A minibinder against a transport-associated protein from Burkholderiaceae

The target is a transport-associated protein from Burkholderiaceae; the sequence shown may be one domain of it.

Target sequence: MKYVRAACWWTASVLLALATSSAIAQEGNLSETAHSATSSSSIKARRLANRQLQKNVRRALIHTTGIYASGIAVRASNGVVTLQGWVPEQSQIALSTQVAEGVPGVTTVISQLIVRPVNQ

Starting binder, 78 residues: SYERELMRFMRYIDEQFDKVENEEERERLYNRFSRRLERNFGGEEDEEGAEERRELLRFARMQLRLLYEGDEEEEEEQ

Structure prediction before any mutation:
Amino acid sequence: MKYVRAACWWTASVLLALATSSAIAQEGNLSETAHSATSSSSIKARRLANRQLQKNVRRALIHTTGIYASGIAVRASNGVVTLQGWVPEQSQIALSTQVAEGVPGVTTVISQLIVRPVNQ
Amino acid sequence: SYERELMRFMRYIDEQFDKVENEEERERLYNRFSRRLERNFGGEEDEEGAEERRELLRFARMQLRLLYEGDEEEEEEQ
């Protein structure tokens, strides 16, 4: 079952509003001429950015000693990061939140982690 | 144990998605890992461990989807 949908059709109207907020940050970059190639797929660009943020946060958690990253699922949408799952100690909830907050692009961290002993 | 093997598998999946940027290859990985997840961990269970295994498998399915798509649950409302 292939859900490679034509999400393209509904993306056209939503994306134009988002482009206005980036106008301030473009004054020095000359290499973003691919805008027309992605005009109907700005939703795809947002999805890729969210996926990249998720990846960066996940990587930061994995590289932090003292965090049980295997039990943490990372969600990222428009700068909002949600941590869902479990950790073996309460202190890891605060630590993982701090680590996620330090990743570039994160605006807000919402923790939905619970404390649960790891089954051996 | 079931949990340890599942988490090891999920770590491997994470590493594979970290390496692959091509969307077609990512889709092939997702489909392959989805099938392996269900085949290797979605089987029957004894009554004592069944609820915990269902919770762990639900987490693993969510994590696999997040690794592939991110938090973009595009419900086509149509």
């Amino acid at each position: 079952m292939k859900y490679v949908r034509a999400a393209c059709w509904w993306t056209a109207s939503v994306l134009l509003a988002l482009a206005t907020s980036s106008a301030i940050a473009q004054e020095g970059n000359l290499s973003e001429t691919a805008h027309s190639a992605t005009s109907s797929s700005s939703i795809k660009a947002r999805r890729l950015a969210n996926r990249q943020l998720q990846k960066n946060v996940r990587r930061a958690l994995i590289h932090t000693t003292g965090i049980y990253a295997s039990g943490i699922a990372v969600r990222a949408s428009n700068g909002v990061v949600t941590l869902q799952g479990w950790v073996p100690e309460q202190s890891q909830i605060a630590l993982s939140t701090q680590v996620a907050e330090g990743v570039p692009g994160v605006t807000t961290v919402i923790s939905q982690l619970i404390v649960r002993p790891v089954n051996q | 144990s079931y949990e340890r093997e599942l988490m090891r598998f999920m770590r491997y999946i994470d590493e594979q998605f970290d390496k692959v940027e091509n969307e077609e290859e990512r889709e092939r990985l997702y489909n392959r890992f989805s099938r392996r997840l269900e085949r290797n961990f979605g089987g029957e269970e004894d009554e004592e461990g069944a609820e915990e295994r269902r919770e762990l498998l639900r987490f693993a399915r969510m994590q696999l989807r997040l690794l592939y798509e991110g938090d973009e649950e595009e419900e086509e409302e149509q």

All structures here are models, and all effects on binding are predictions computed from those modelled interfaces, not measurements; whether any of these designs really binds is unknown.

The first variant carries R65W/L66N, two neighboring mutations in the binder's third helix. The template, meaning the best design so far, is here the starting design. In it R65 has no steady contact with the target, while L66 packs against target R75 and its backbone hydrogen-bonds to target Q54. What happens when a large aromatic and a polar side chain take these places?

Result: computed binding goes down, and the template stays as it was. W65 still finds no steady contact, and N66 keeps both of L66's. The binder shifts, however, and L67 loses target R58 while E72 loses target R47. One possible reason is that polar asparagine is a poorer packing partner than leucine, though the two mutations cannot be separated.

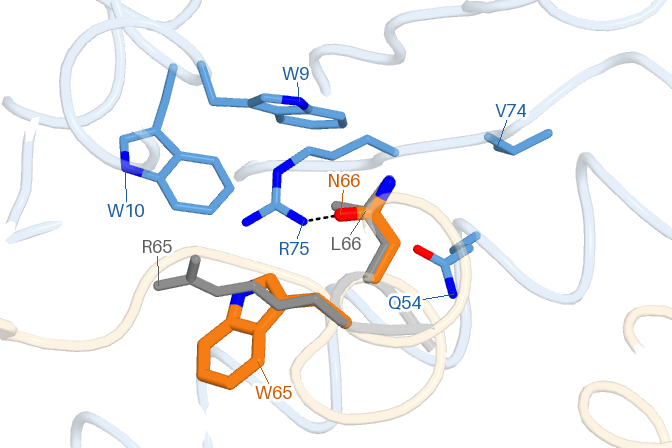
R65W/L66N near target W9, W10, Q54, V74 and R75, with the old binder laid onto the new pose; old side chains are gray, new ones orange and target residues blue. Here and below, any dashes link polar atoms that lie close in one sampled model; some don't hold up in repeat predictions, and the text doesn't count them.

The next variant is F59T/G70N/E72Q. In the template, F59 of helix 3 packs on target G71, I72, A73 and W86. G70, in the loop after that helix, only grazes target Q54, and E72 in the same loop packs on target R47. Can a small polar residue stand in for the phenylalanine?

Result: computed binding is about unchanged, so the template is kept. T59 still packs on G71 and I72 and hydrogen-bonds to W86. N70 hydrogen-bonds to the backbone of target A76, but Q72 has no steady contact, and E23 loses its salt bridge with target R51. The new polar contacts may roughly offset the losses.

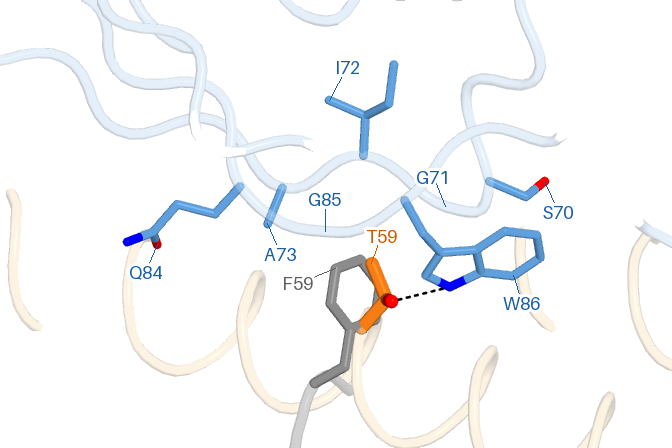
F59T beside target S70, G71, I72, A73, Q84, G85 and W86.

Now consider D14N/L66A/D71E. D14, in helix 1, packs on target R58 and forms a salt bridge with it. L66 has the contacts already described, and D71, in the loop, packs on and pairs with target R75. How does the template tolerate losing one charge, shrinking one leucine and lengthening one acid?

Result: this variant is computed to be strongly unfavorable, and the template does not change. The model finds no placement of the binder that can be trusted, so new contacts cannot be read. Asparagine lacks the charge that pairs with R58 and alanine offers less packing surface; either could contribute.

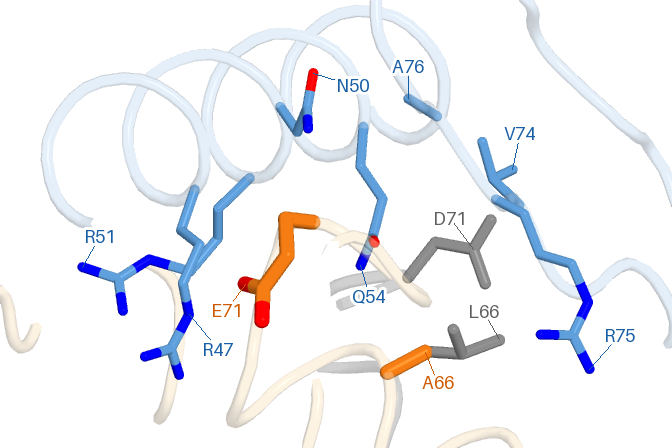
D71E and L66A, with the variant laid onto the earlier design's pose, near target R47, N50, R51, Q54, V74, R75 and A76.

The variant D18E/F59V/E74L follows. D18, in helix 1, forms a salt bridge with target K55; F59 packs on its four target residues; E74, in the loop, has no steady contact. Does a longer acid at 18 make up for a smaller side chain at 59?

Result: it does not, as computed binding goes down and the template is retained. E18 keeps the salt bridge and adds packing on K55, but V59 touches only G71. E23 and D71 also lose contacts, with target R51 and R75. The smaller valine probably leaves part of the surface near I72 and W86 uncovered.

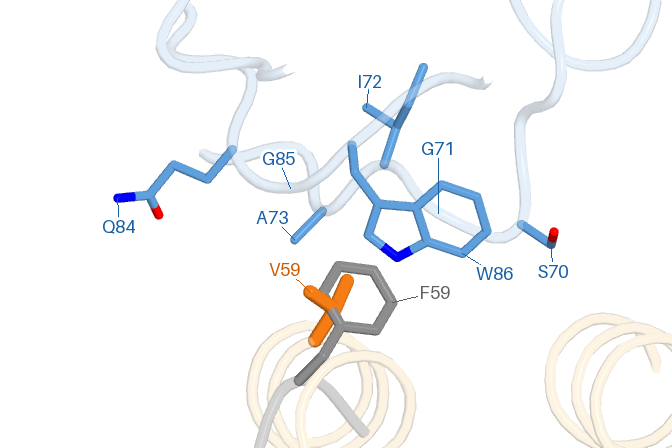
F59V beside target S70, G71, I72, A73, Q84, G85 and W86.

F59L/E76G tests another nonpolar residue at 59. E76, near the binder's C-terminus, has no steady target contact in the template. Is leucine, greasy but not aromatic, an adequate replacement?

Result: the variant is computed to be highly unfavorable and is not carried forward. L59 packs on G71 and G85 but no longer on I72, A73 or W86. D14 loses its packing on target R58, and E23 its salt bridge with R51. Leucine lacks the flat ring that can lie against W86, which may matter here; any part played by E76G is unknown.

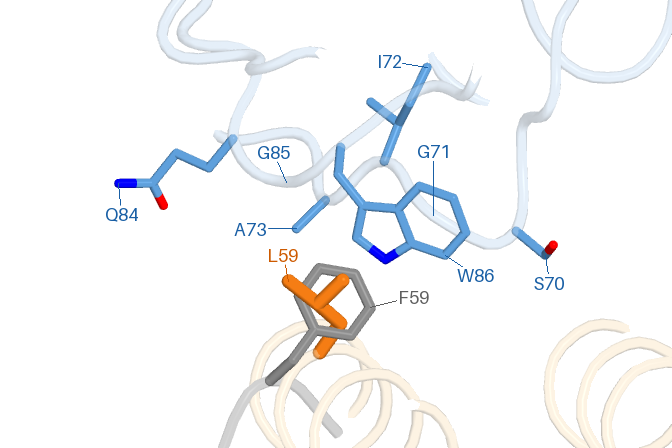
F59L beside target S70, G71, I72, A73, Q84, G85 and W86.

What if the aromatic ring stays but gains a hydroxyl? The variant D14E/F59Y/E74A does this at 59, lengthens the acid that pairs with target R58, and trims E74, which still touches nothing steadily.

Result: computed binding goes down, leaving the template in place. E14 keeps both the packing and the salt bridge with R58. Y59 packs on G71, A73, G85 and W86 and hydrogen-bonds to the backbone of G71 and A73, yet it loses I72, and L67 loses R58. The extra polar group may fit less well in this largely nonpolar patch, but the contacts alone do not settle it.

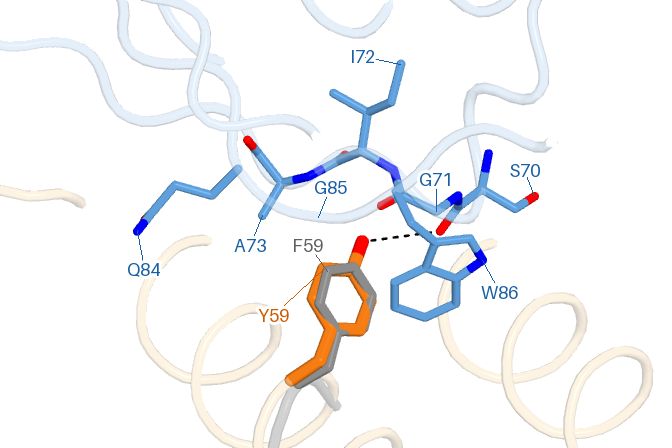
F59Y beside target S70, G71, I72, A73, Q84, G85 and W86.

The next variant, G70P/E73P, puts two prolines in the loop after helix 3. G70 barely reaches target Q54, and E73 has no steady contact. Does a stiffer loop help or hurt?

Result: computed binding goes up, and both prolines enter the template. P70 packs on target N50, R51 and Q54, and its backbone hydrogen-bonds with that of A76; P73 remains without contact. E3 gains a salt bridge with target R116, although M7, L56 and F59 lose their packing on W86. Proline's nonpolar ring probably supplies the added packing at 70.

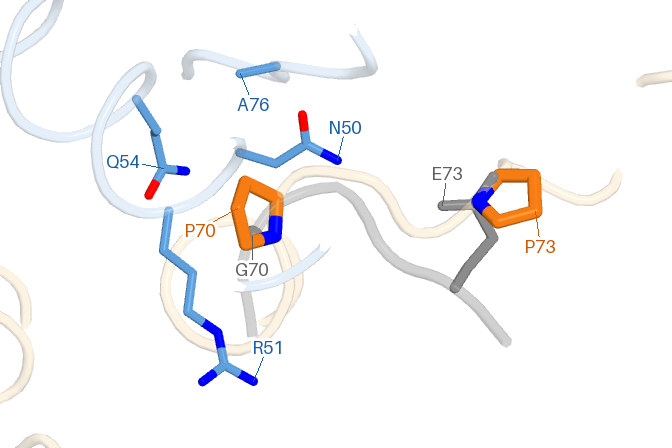
G70P and E73P near target N50, R51, Q54 and A76.

On this template, D14E/M62L/E69N changes three positions. D14 packs on and pairs with target R58, M62 of helix 3 packs on target Q84, and E69 in the loop forms salt bridges with target R47 and R51. Is the loss of E69's charge affordable?

Result: in this combination it appears to be, for computed binding rises and all three mutations join the template. E14 keeps the salt bridge with R58, L62 still packs on Q84, and N69 has no steady contact. D71 also loses its contacts with target N50. These changes do not explain the gain.

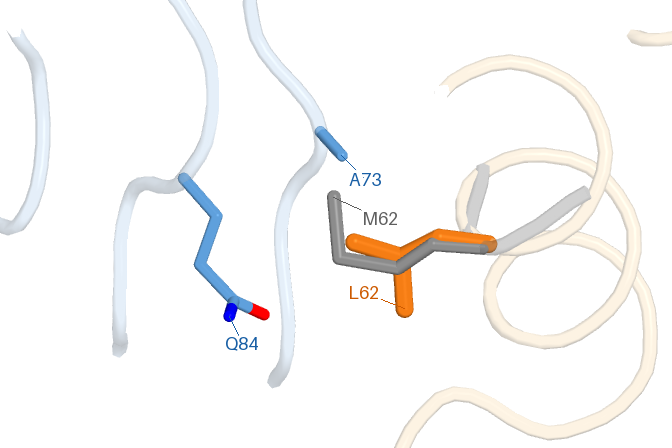
M62L near target A73 and Q84.

D18W/G49N/Q63K is tried next. D18 packs on target K55, G49 lies in a loop away from the target, and Q63 of helix 3 packs on target A73. Could a tryptophan and a lysine suit a surface this rich in positive charge?

Result: the variant is computed to be favorable and becomes the template. W18 packs on both K55 and R58. K63 keeps A73 and hydrogen-bonds to the backbone of target S70, despite sitting near the like charge of R58. N49 touches nothing steadily. The broad tryptophan likely helps by covering more of the two basic side chains.

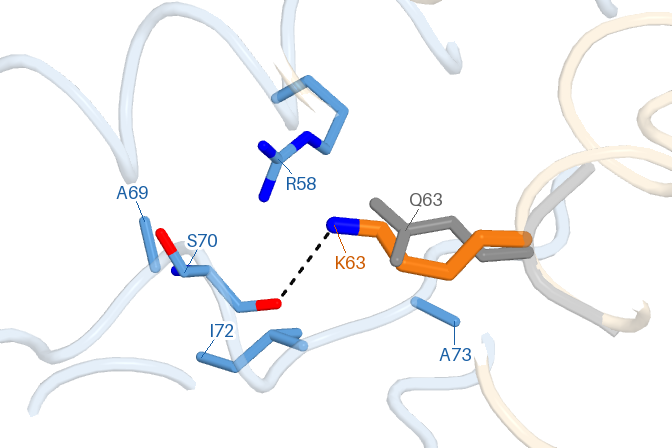
Q63K near target R58, A69, S70, I72 and A73.

R4E/R26M removes two positive charges from the binder. R4, in helix 1, barely meets target Q120. R26, in helix 2, packs on target R51 even though both are positively charged. Does relieving that repulsion pay?

Result: computed binding falls a long way, and the template stands. M26 still packs on R51 and E4 has no steady contact. Salt bridges to target R116 move from E55 to E3 and E52, while E23 loses its own with R51. Removing like charge would be expected to help, so the contacts at 26 do not explain the drop.

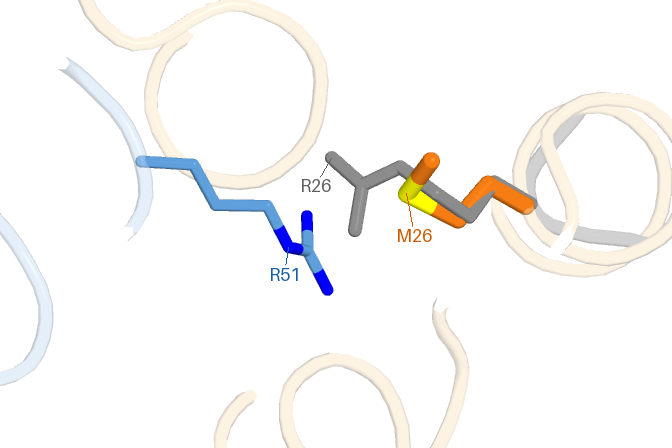
R26M near target R51.

E14S/L67V/E74L comes next. E14 packs on and pairs with target R58, L67 only brushes target Q54, and E74 now packs on and pairs with target R75. What follows when two acids facing arginines become uncharged?

Result: the variant is computed to be very unfavorable and is dropped. S14 barely reaches R58, L74 packs on R75 without a salt bridge, and V67 is little changed. The loss of two opposite-charge pairings is a likely reason.

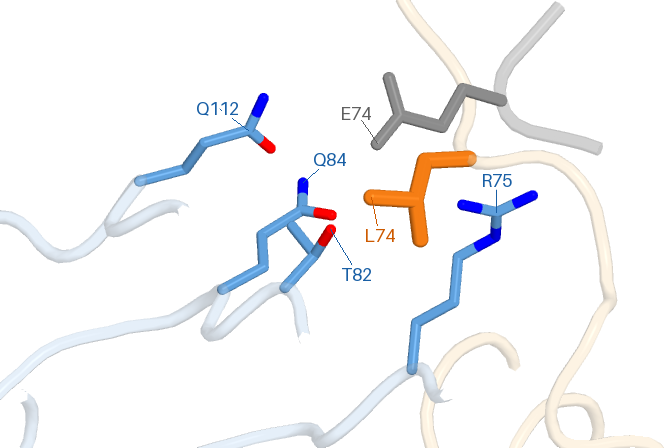
E74L near target R75, T82, Q84 and Q112, with the old binder laid onto the new pose.

Can a long, flexible side chain serve at 59? The variant is E21L/F59M. E21 barely touches target R51, and F59 now packs on G71, I72, A73, G85 and W86.

Result: it is computed to be unfavorable, so the template remains. M59 keeps G85 and W86 but loses the other three, L21 has no steady contact, and E3 loses its hydrogen bond to target Y68. The reduced packing at 59 may account for the decline.

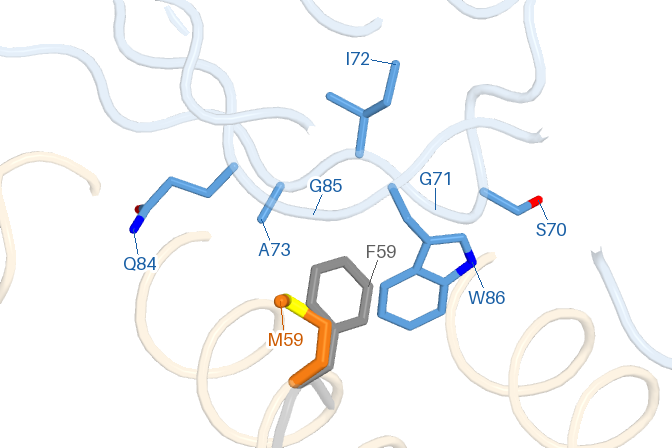
F59M beside target S70, G71, I72, A73, Q84, G85 and W86.

L66V/E72D makes two conservative changes. L66 packs on target R75 with its backbone bonded to Q54; E72 now hydrogen-bonds to R75 through its own backbone. Are slightly smaller side chains tolerated?

Result: computed binding goes down and neither mutation is kept. Both residues retain their listed contacts, while the salt bridge to target R116 passes from E55 to E52. Valine's smaller nonpolar surface is one possible cause, but the contacts do not show it.

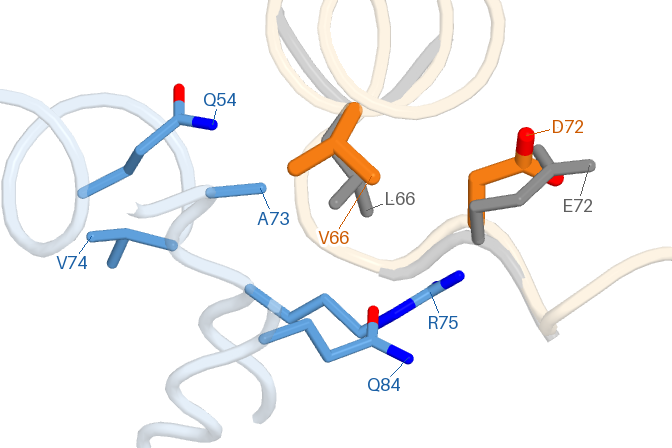
L66V and E72D near target Q54, A73, V74, R75 and Q84.

E14D/E23D shortens two acids. E14 packs on and pairs with target R58; E23, in helix 2, forms salt bridges with target R47 and R51. Is the charge alone enough?

Result: apparently not, since computed binding declines and the template holds. D14 keeps the salt bridge and adds a backbone hydrogen bond to R58, but no longer packs on it. D23 keeps both pairings, and E3 loses Y68. A shorter acid offers less packing, which may explain part of the loss.

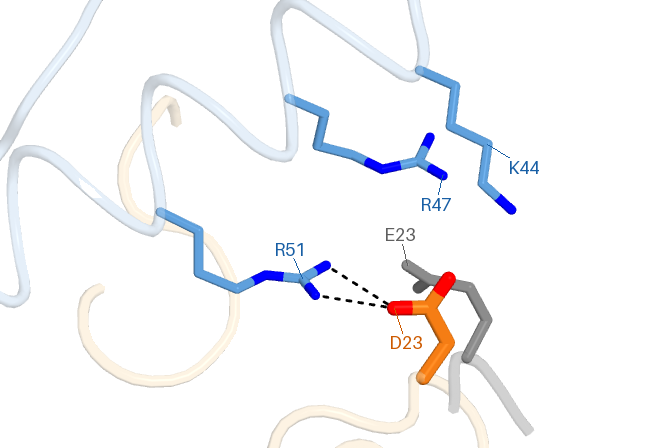
E23D near target K44, R47 and R51.

The variant E14D/P70L/E72R returns to the loop. P70 packs on target N50, R51 and Q54 and shares a backbone hydrogen bond with A76, while E72's backbone bonds to R75. Will leucine and arginine serve there?

Result: computed binding drops sharply, and the template is unchanged. No dependable pose emerges, so the new contacts are unknown. Arginine at 72 would bring positive charge toward R75, a plausible but unisolated cause.

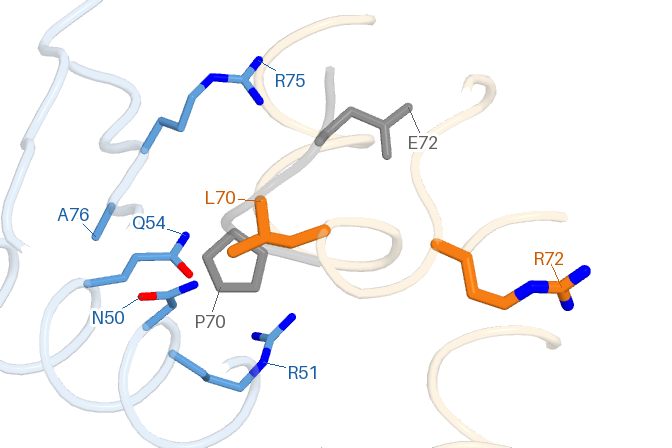
P70L and E72R near target N50, R51, Q54, R75 and A76.

Finally, E23G/E77W removes the acid that pairs with target R47 and R51 and places tryptophan at 77, where E77 has no steady contact. How much do those salt bridges matter?

Result: computed binding is essentially level, so the template is not replaced. Neither G23 nor W77 makes steady contact, E55 loses R116, and W18 gains packing on target R59. That gain may offset some of the loss, but the contacts do not settle why.

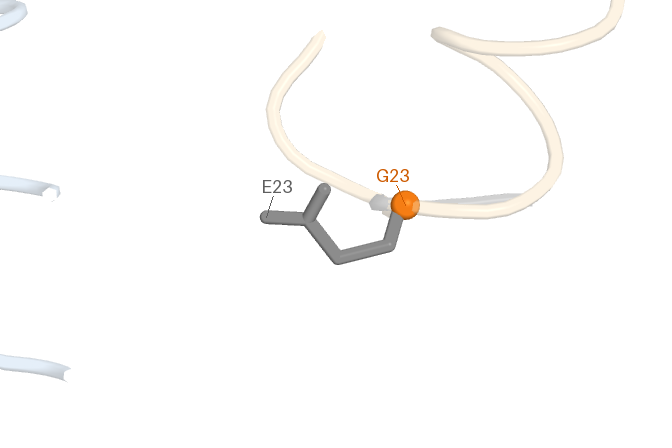
E23G, with the old binder laid onto the new pose; no target residue is close enough to be drawn.

The best design overall is therefore the template carrying D14E, D18W, G49N, M62L, Q63K, E69N, G70P and E73P, with computed binding far above the start.

Final binder: SYERELMRFMRYIEEQFWKVENEEERERLYNRFSRRLERNFGGEEDEENAEERRELLRFARLKLRLLYNPDEPEEEEQ

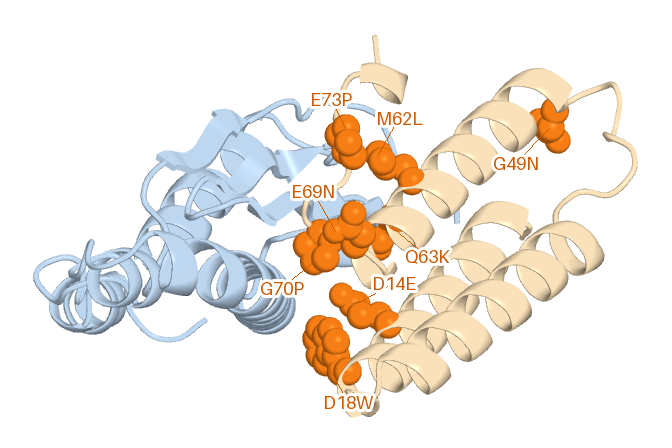
The whole final complex, target pale blue and binder pale orange, with side chains that differ from the start as orange spheres.

What does this target want from a binder? The predictions favor a nonpolar center flanked by acids. At 59, phenylalanine covers G71, I72, A73, G85 and W86; valine, leucine, tyrosine and methionine all appear in losing variants, while threonine comes out level in company with other changes. Leucine at 66 is the safest choice, as asparagine, alanine and valine each accompany a loss. Around target R58, the predictions favor glutamate at 14, with tryptophan at 18 also covering K55. Proline suits 70, beside N50, R51 and Q54. Glutamate at 74 can pair with R75, and E55 with R116; acid at 23 can pair with R47 and R51 but looks dispensable in one combination. It seems wise to avoid uncharged residues at 14 and added positive charge at 72. Because every variant combines mutations, these are leanings rather than isolated effects, and kept contacts do not guarantee kept binding, as the losing variants at 26 and 66 show.